Biochemist: The target is a bacterial Cu-Zn family superoxide dismutase: MKRISFVAVAAVLGLGACGPAPETGPVPPRAFTAPLYNAQGAQVGSVTLTYVGDSTRVAVQGTSLPAGTHGTHLHTTGRCDAPDFTTAGPHLNPAMRQHGPRNPAGPHLGDMPNMTVSAGGTGQVSATILARGVPGAGPLFDADGTSLVVHASADDLVTDPSGNSGARIACAVLAAPAAQARAAGTAAPRDAR

The starting design is an 80-residue minibinder: PFFFFYFLYYYRERRLIRRLQRRYEAMIERLRAAYRKIRASGSSRRLDNFFEYIYQLLRYGKLALKAMEEELRRRFRRLP

Modelled complex:
Amino acid sequence: MKRISFVAVAAVLGLGACGPAPETGPVPPRAFTAPLYNAQGAQVGSVTLTYVGDSTRVAVQGTSLPAGTHGTHLHTTGRCDAPDFTTAGPHLNPAMRQHGPRNPAGPHLGDMPNMTVSAGGTGQVSATILARGVPGAGPLFDADGTSLVVHASADDLVTDPSGNSGARIACAVLAAPAAQARAAGTAAPRDAR
Amino acid sequence: PFFFFYFLYYYRERRLIRRLQRRYEAMIERLRAAYRKIRASGSSRRLDNFFEYIYQLLRYGKLALKAMEEELRRRFRRLP
């Protein structure tokens, strides 16, 4: 009885090794979300990456940002050291183009539309980046990682290198640098910095 | 012997490129430190935009040096 019951369960699970799918290989996440921090270390929003074939959708949700219009861009380095976020590097620009979707010599790969933030501190912006969002694949997630930066002022969408968008007021790490990930003993973790 | 001279040439040139890379990184750190200090005494969009302009120029210098190192490595692999 106990052996038959266990064999029948194992045979059903043996034949039903088809039933529980623990052997399906890890499915890459379709999307992930990173926190967006201000200069004081408070979370002021989030950034969601969604993998779409050879492209990555980047969606920013501001929750506690200053009211107004803000330039928003991908930057070359996955570091967001407060208070000025200059460790994020300049705009993500592997093709060495000029800034701005309205610039004939642009855009940067990392260029995004402006985000309009309401009096309540909320706003949204998204863009599709023509680069794979899979870690370690393509220029979006090279050895330096990638970050997203929100600027104090509007992007004029044409003036190199930043659309005159002013100071960096918020930052999200989208992919940490490979050297930092190796030192942490995990591959490219998505942390809350 | 003539492969030996290629190794010496490769090693010398790579060492020079890497020295220049370190100098560009040092210039970036100095730029960041200066920007932080000046911002602390008063900020303006003109200062912020000028910082971004210089930062991009220094990044382009680093990218150019990286391309030179890759070209050097590519040539060395073809010769030996």

How does it sit?

Structural biologist: All structures here are modelled, so every binding effect is a prediction, not a measurement. The binder's first helix sets R32 and Y35 against target T86, and R36 forms a salt bridge with target D84. Its second helix, from R45 to Y60, supplies most of the interface, lying across target loops that include P90, D144, P161 and R168. This design is our initial template.

Biochemist: Do the binder mutations Y35F and Y55G improve recognition of the target?

Structural biologist: No, predicted recognition worsens sharply, and the mutant has no reliable placement. In the template, Y35 rests on target T86, while Y55 hydrogen-bonds to that residue's backbone and covers target G89 and P90. Glycine removes the ring and may loosen the helix, though the lost Y35 hydroxyl could also matter.

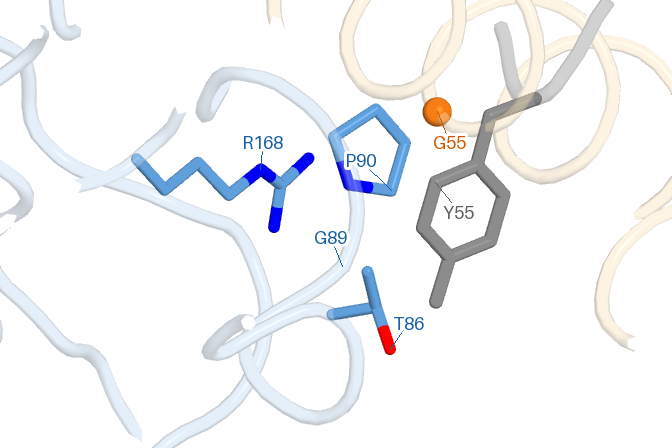
Y55G on the template's pose near target T86, G89 and P90, with the old side chain gray, the new residue orange and target residues blue. Each close-up shows one of several predicted models, with close polar atoms joined by dashes; a bond that most other predictions lack is treated as absent in the text.

Biochemist: Do E52Q and Y55L give the target a stronger partner?

Structural biologist: No, a much weaker one is predicted, with no dependable pose. Binder E52 touches target S162 and pairs with target R168. Neutral glutamine cannot keep that salt bridge, and leucine lacks the ring and hydroxyl of Y55. Either loss could be responsible.

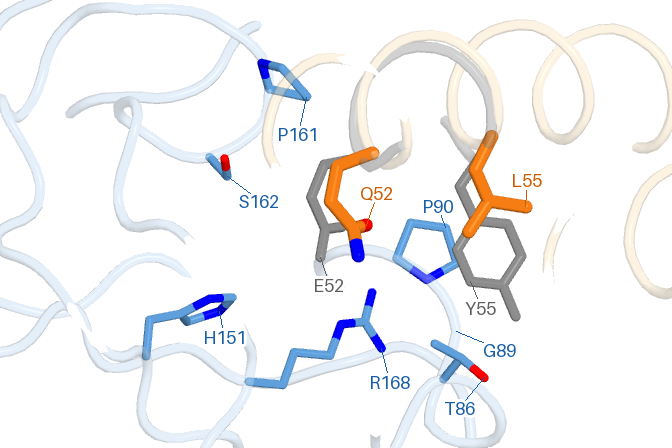
E52Q and Y55L on the template's pose near target T86, P90, S162 and R168.

Biochemist: Do N49S and Y55F make a better or a worse binder?

Structural biologist: A far worse one in the model, which cannot place it confidently. Binder N49 hydrogen-bonds to target N164 and the G166 backbone, and serine may be too short to do so. Phenylalanine keeps the ring at 55 but drops the hydroxyl, so the pair suggests that polar contacts matter here.

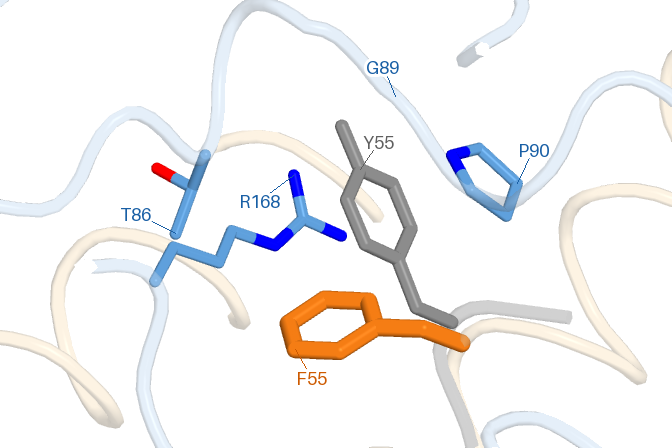
Y55F on the template's pose beside target T86, G89 and P90.

Biochemist: Are D48A and Y53F tolerated without loss of affinity?

Structural biologist: No, predicted affinity falls steeply and the pose becomes uncertain. Binder D48 lies against target G166 and A167, hydrogen-bonding to the latter's backbone, which alanine's side chain cannot do. Binder Y53 leans on target P161. Phenylalanine could plausibly do likewise, but the effects aren't separated.

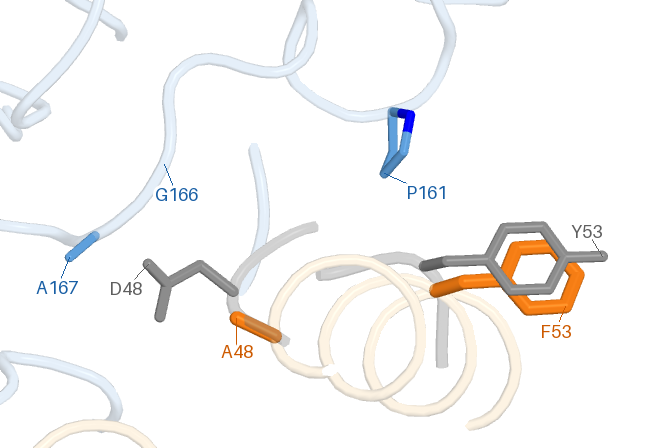
D48A and Y53F on the template's pose near target P161, G166 and A167.

Biochemist: After R32H and Y53F, does it bind more or less avidly?

Structural biologist: Much less avidly, the prediction suggests, with no convincing placement. Binder R32 touches and hydrogen-bonds to target T86, which histidine may not reach. Since Y53F recurs, the hydroxyl of the tyrosine on target P161 also remains a suspect.

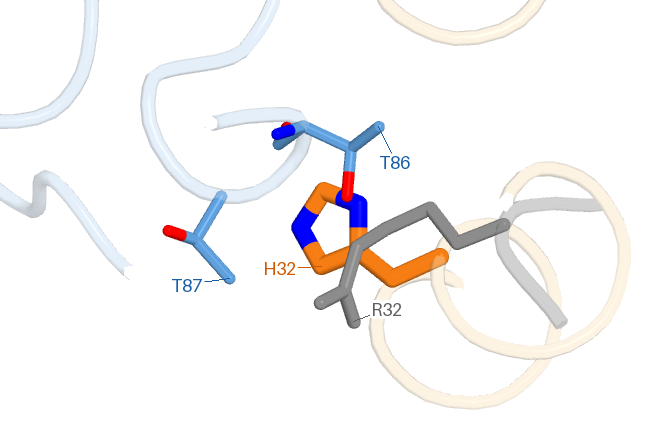
R32H beside target T86 and T87.

Biochemist: Do R39V and L63G improve recognition?

Structural biologist: No, computed recognition is far poorer, and no clear pose emerges. Binder R39 only grazes target D84 and A167, and L63 has no lasting contact, so contacts explain little. Valine and glycine both favor helices less than the residues they replace, which may contribute.

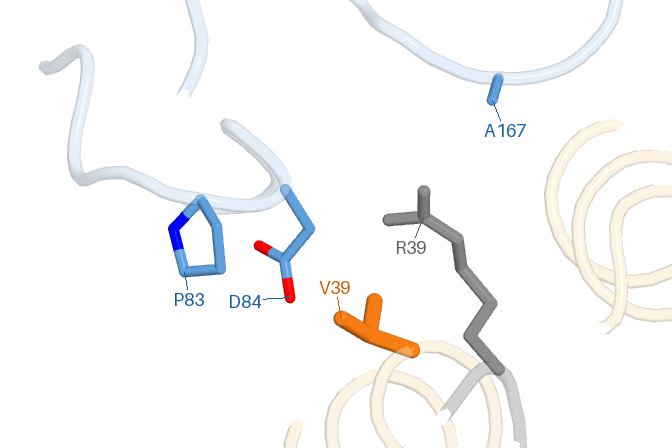
R39V on the template's pose near target P83, D84 and A167.

Biochemist: Would Y35H with R36K make a stronger partner?

Structural biologist: No, a far weaker one in the prediction, without a trustworthy pose. Histidine offers target T86 a smaller, more polar ring than Y35 does. Lysine keeps the charge of R36, but may not reproduce its salt bridge to target D84.

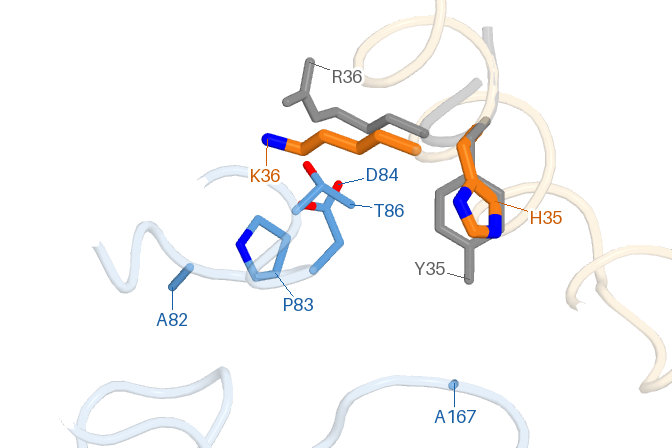
Y35H and R36K on the template's pose near target D84 and T86.

Biochemist: Is the binder better or worse with F51L and Q56A?

Structural biologist: Much worse, as modelled, and its position is unresolved. Binder F51 presses against target T86, and Q56 hydrogen-bonds to target D160. Leucine reshapes the first contact and alanine cannot make the second, so both may cost something.

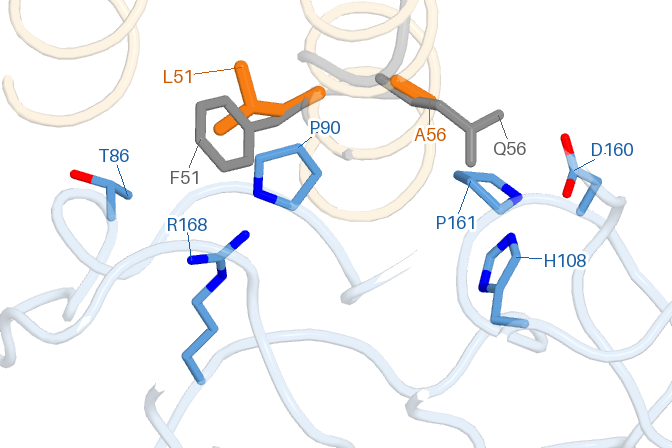
F51L and Q56A on the template's pose near target T86 and D160.

Biochemist: Are F76Y and L79A tolerated without loss of affinity?

Structural biologist: Yes, and predicted affinity even improves. Position 76 lies late in the binder's second helix and 79 in the tail beyond it. Neither engages the target consistently before or after, so contacts don't explain the gain. This mutant becomes the template.

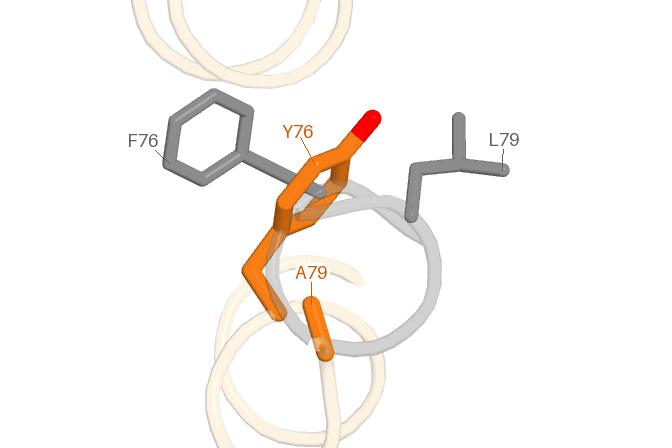
F76Y and L79A, with no target residue near enough to draw.

Biochemist: With F51L and E52L, is binding more or less avid?

Structural biologist: Far less avid, by prediction, with no reliable pose. The binder gives up both the ring against target T86 and the charge paired with target R168. Leucine at 52 would probably leave that arginine poorly compensated.

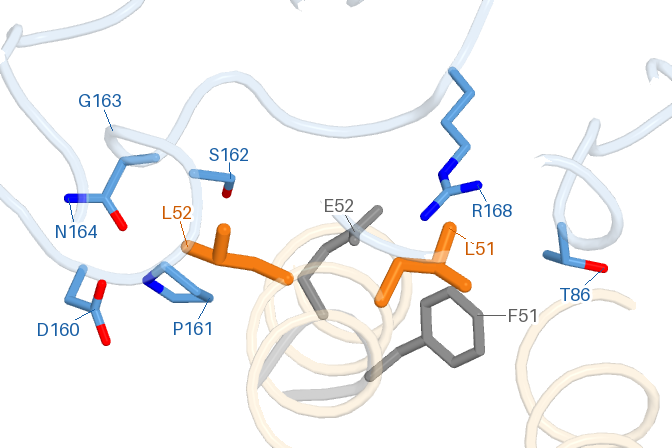
F51L and E52L on the template's pose near target T86, S162 and R168.

Biochemist: Do R59H and L63K confer improved recognition?

Structural biologist: Yes, modelled recognition improves. Binder R59 lies against target T76 and P90 and forms a salt bridge with D144. Histidine keeps the packing, loses the bridge and hydrogen-bonds to T76. One helical turn along, lysine replaces an unengaged leucine and pairs with target D142 and D144.

Elsewhere, binder E52 gains target P161, binder Y60 gains target T76, and binder Q56 switches its hydrogen bond from target D160 to N93, while binder D48 lets go of target A167. The positive charge may serve the acidic patch better from 63, though neither mutation is tested alone. Both join the template.

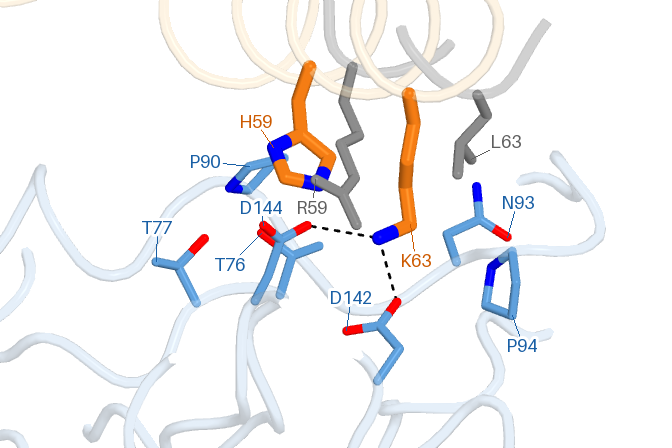
R59H and L63K with target T76, P90, D142 and D144.

Biochemist: Do R73Q and R74Y give the target a stronger partner?

Structural biologist: No, a roughly equivalent one is predicted. These positions, late in the second helix, make no persistent target contact in either version, which fits the result. The template stays.

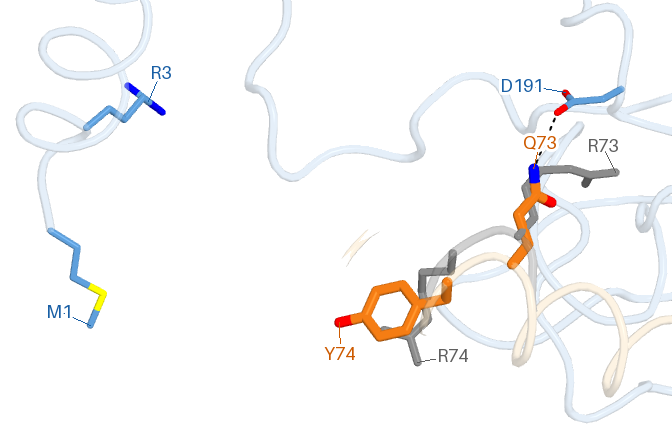
R73Q and R74Y with target M1, R3 and D191.

Biochemist: Do F51L and Y60F turn it into a better or a worse binder?

Structural biologist: A much worse one computationally, with no settled placement. Binder Y60 nestles among target T76, N93, P94 and M96 and hydrogen-bonds to the N93 backbone. Removing its hydroxyl probably breaks that bond, but F51L, beside target T86, could also account for the drop.

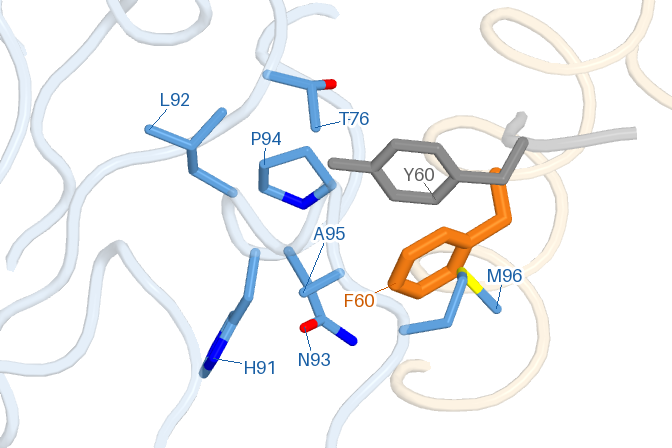
Y60F on the template's pose among target T76, N93, P94 and M96.

Biochemist: Can it take R39M and K63P without losing affinity?

Structural biologist: No, a large loss is predicted, and the pose is in doubt. Proline cannot make the salt bridges from K63 to target D142 and D144, and it likely distorts the helix. Binder R39 only brushes target A167, so methionine's share is unclear.

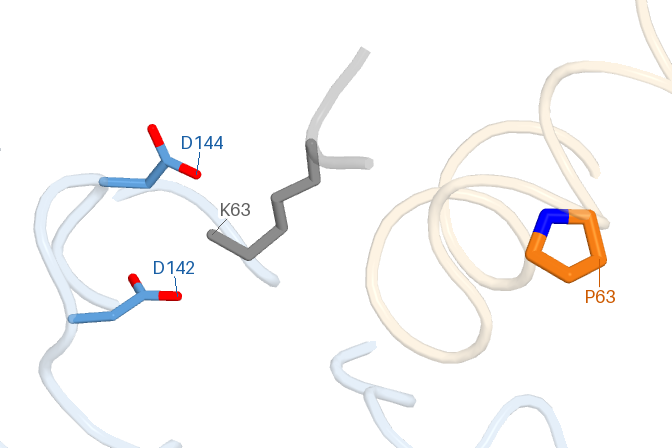
K63P on the template's pose beside target D142 and D144.

Biochemist: After F51L and H59D, does it bind more or less avidly?

Structural biologist: Much less avidly in the model, and the binder shifts. L51 loses hold of target T86, while D59 keeps target P90 but loses T76. Binder Y60 also sheds much of its packing, despite some new contacts across the interface. Aspartate may be repelled by nearby target D144.

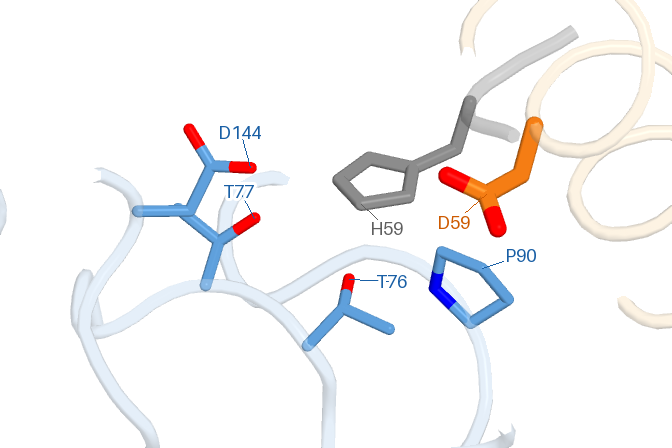
H59D with target T76, T77, P90 and D144.

Biochemist: Does F51Y with Y60D improve recognition?

Structural biologist: No, predicted recognition deteriorates greatly. Binder Y51 still meets target T86, but D60 keeps none of the old tyrosine's contacts. Among other rearrangements, binder Q56 loses its hydrogen bond to target N93. That points toward the missing ring at 60, without clearing F51Y.

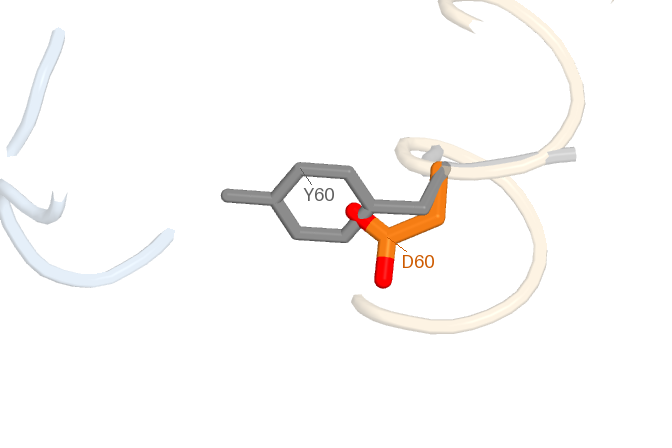
Y60D, with the template laid onto the mutant's pose.

Biochemist: Would R39I and E70D make a stronger partner?

Structural biologist: No, a far weaker one is expected. Binder 39 loses its faint touch on target A167, and 70 has no regular contact either way. Yet the pose moves: binder R32 and Y35 leave target T86, while binder H59 gains target D144. Beta-branched isoleucine might disturb the first helix, although local contacts don't establish a cause.

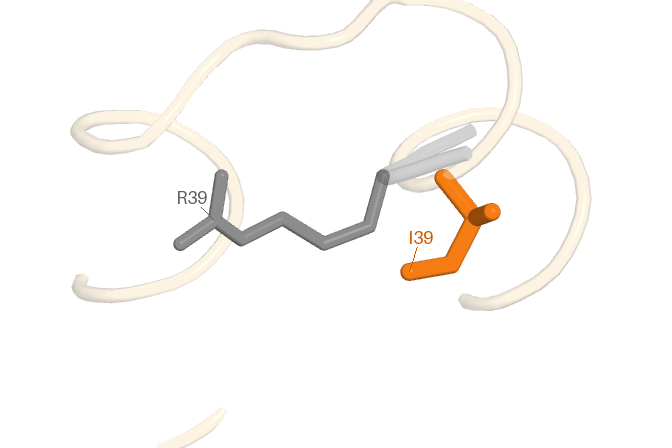
R39I, with the template superimposed on the mutant's pose.

Biochemist: Is it a better or a worse binder with Y53L and R77E?

Structural biologist: Far worse by prediction, with no secure placement. Binder Y53 rests on target P161, and leucine may fit proline less well than an aromatic face does. Binder R77 has no stable target contact, but reversing its charge could act indirectly.

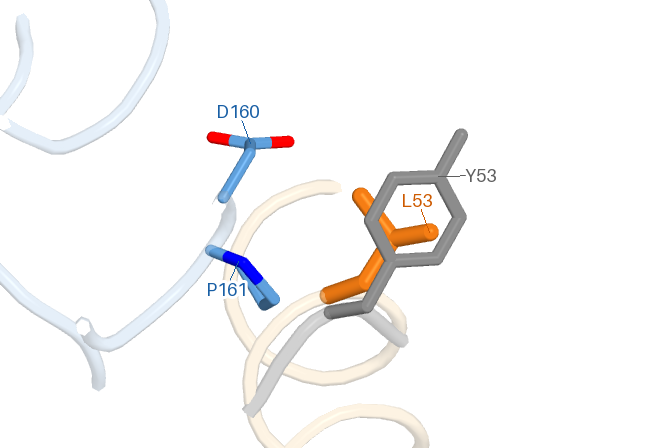
Y53L beside target D160 and P161.

Biochemist: Which design comes out best overall?

Structural biologist: The template carrying R59H, L63K, F76Y and L79A. It is predicted to bind better than the start, with a confidently modelled interface: PFFFFYFLYYYRERRLIRRLQRRYEAMIERLRAAYRKIRASGSSRRLDNFFEYIYQLLHYGKKALKAMEEELRRRYRRAP

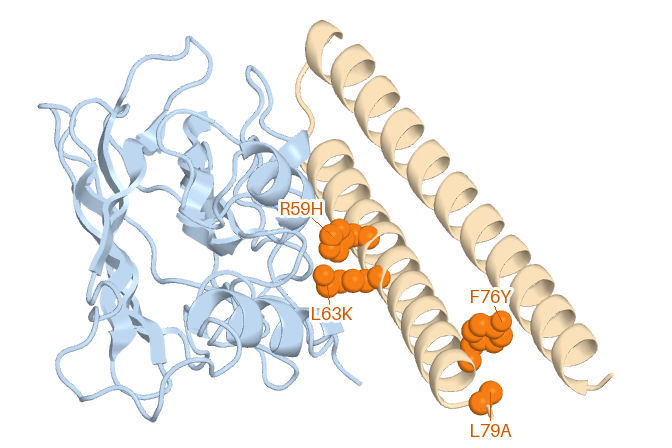
The final complex, with the target pale blue, the binder pale orange, and R59H, L63K, F76Y and L79A as orange spheres.

Biochemist: So what does this target want from a binder?

Structural biologist: The predictions favor a helical face with aromatic rings against the target's proline-bearing loops: binder Y53 on P161, Y55 on P90 and Y60 around P94, the last two also hydrogen-bonding to target backbone. Binder R32, Y35 and F51 surround target T86, and binder N49, Q56 and H59 hydrogen-bond to target N164, N93 and T76, respectively. Complementary charges complete the face, with binder R36 at target D84, binder E52 at target R168, and binder K63 at target D142 and D144.

They disfavor shrinking those rings, stripping tyrosine hydroxyls, neutralizing binder D48 or E52, putting acids at 59 or 60, and introducing glycine or proline into the contact helix. Binder R39 also looks worth keeping despite its slight contact. Because the mutations come in pairs, each single-position preference remains an inference.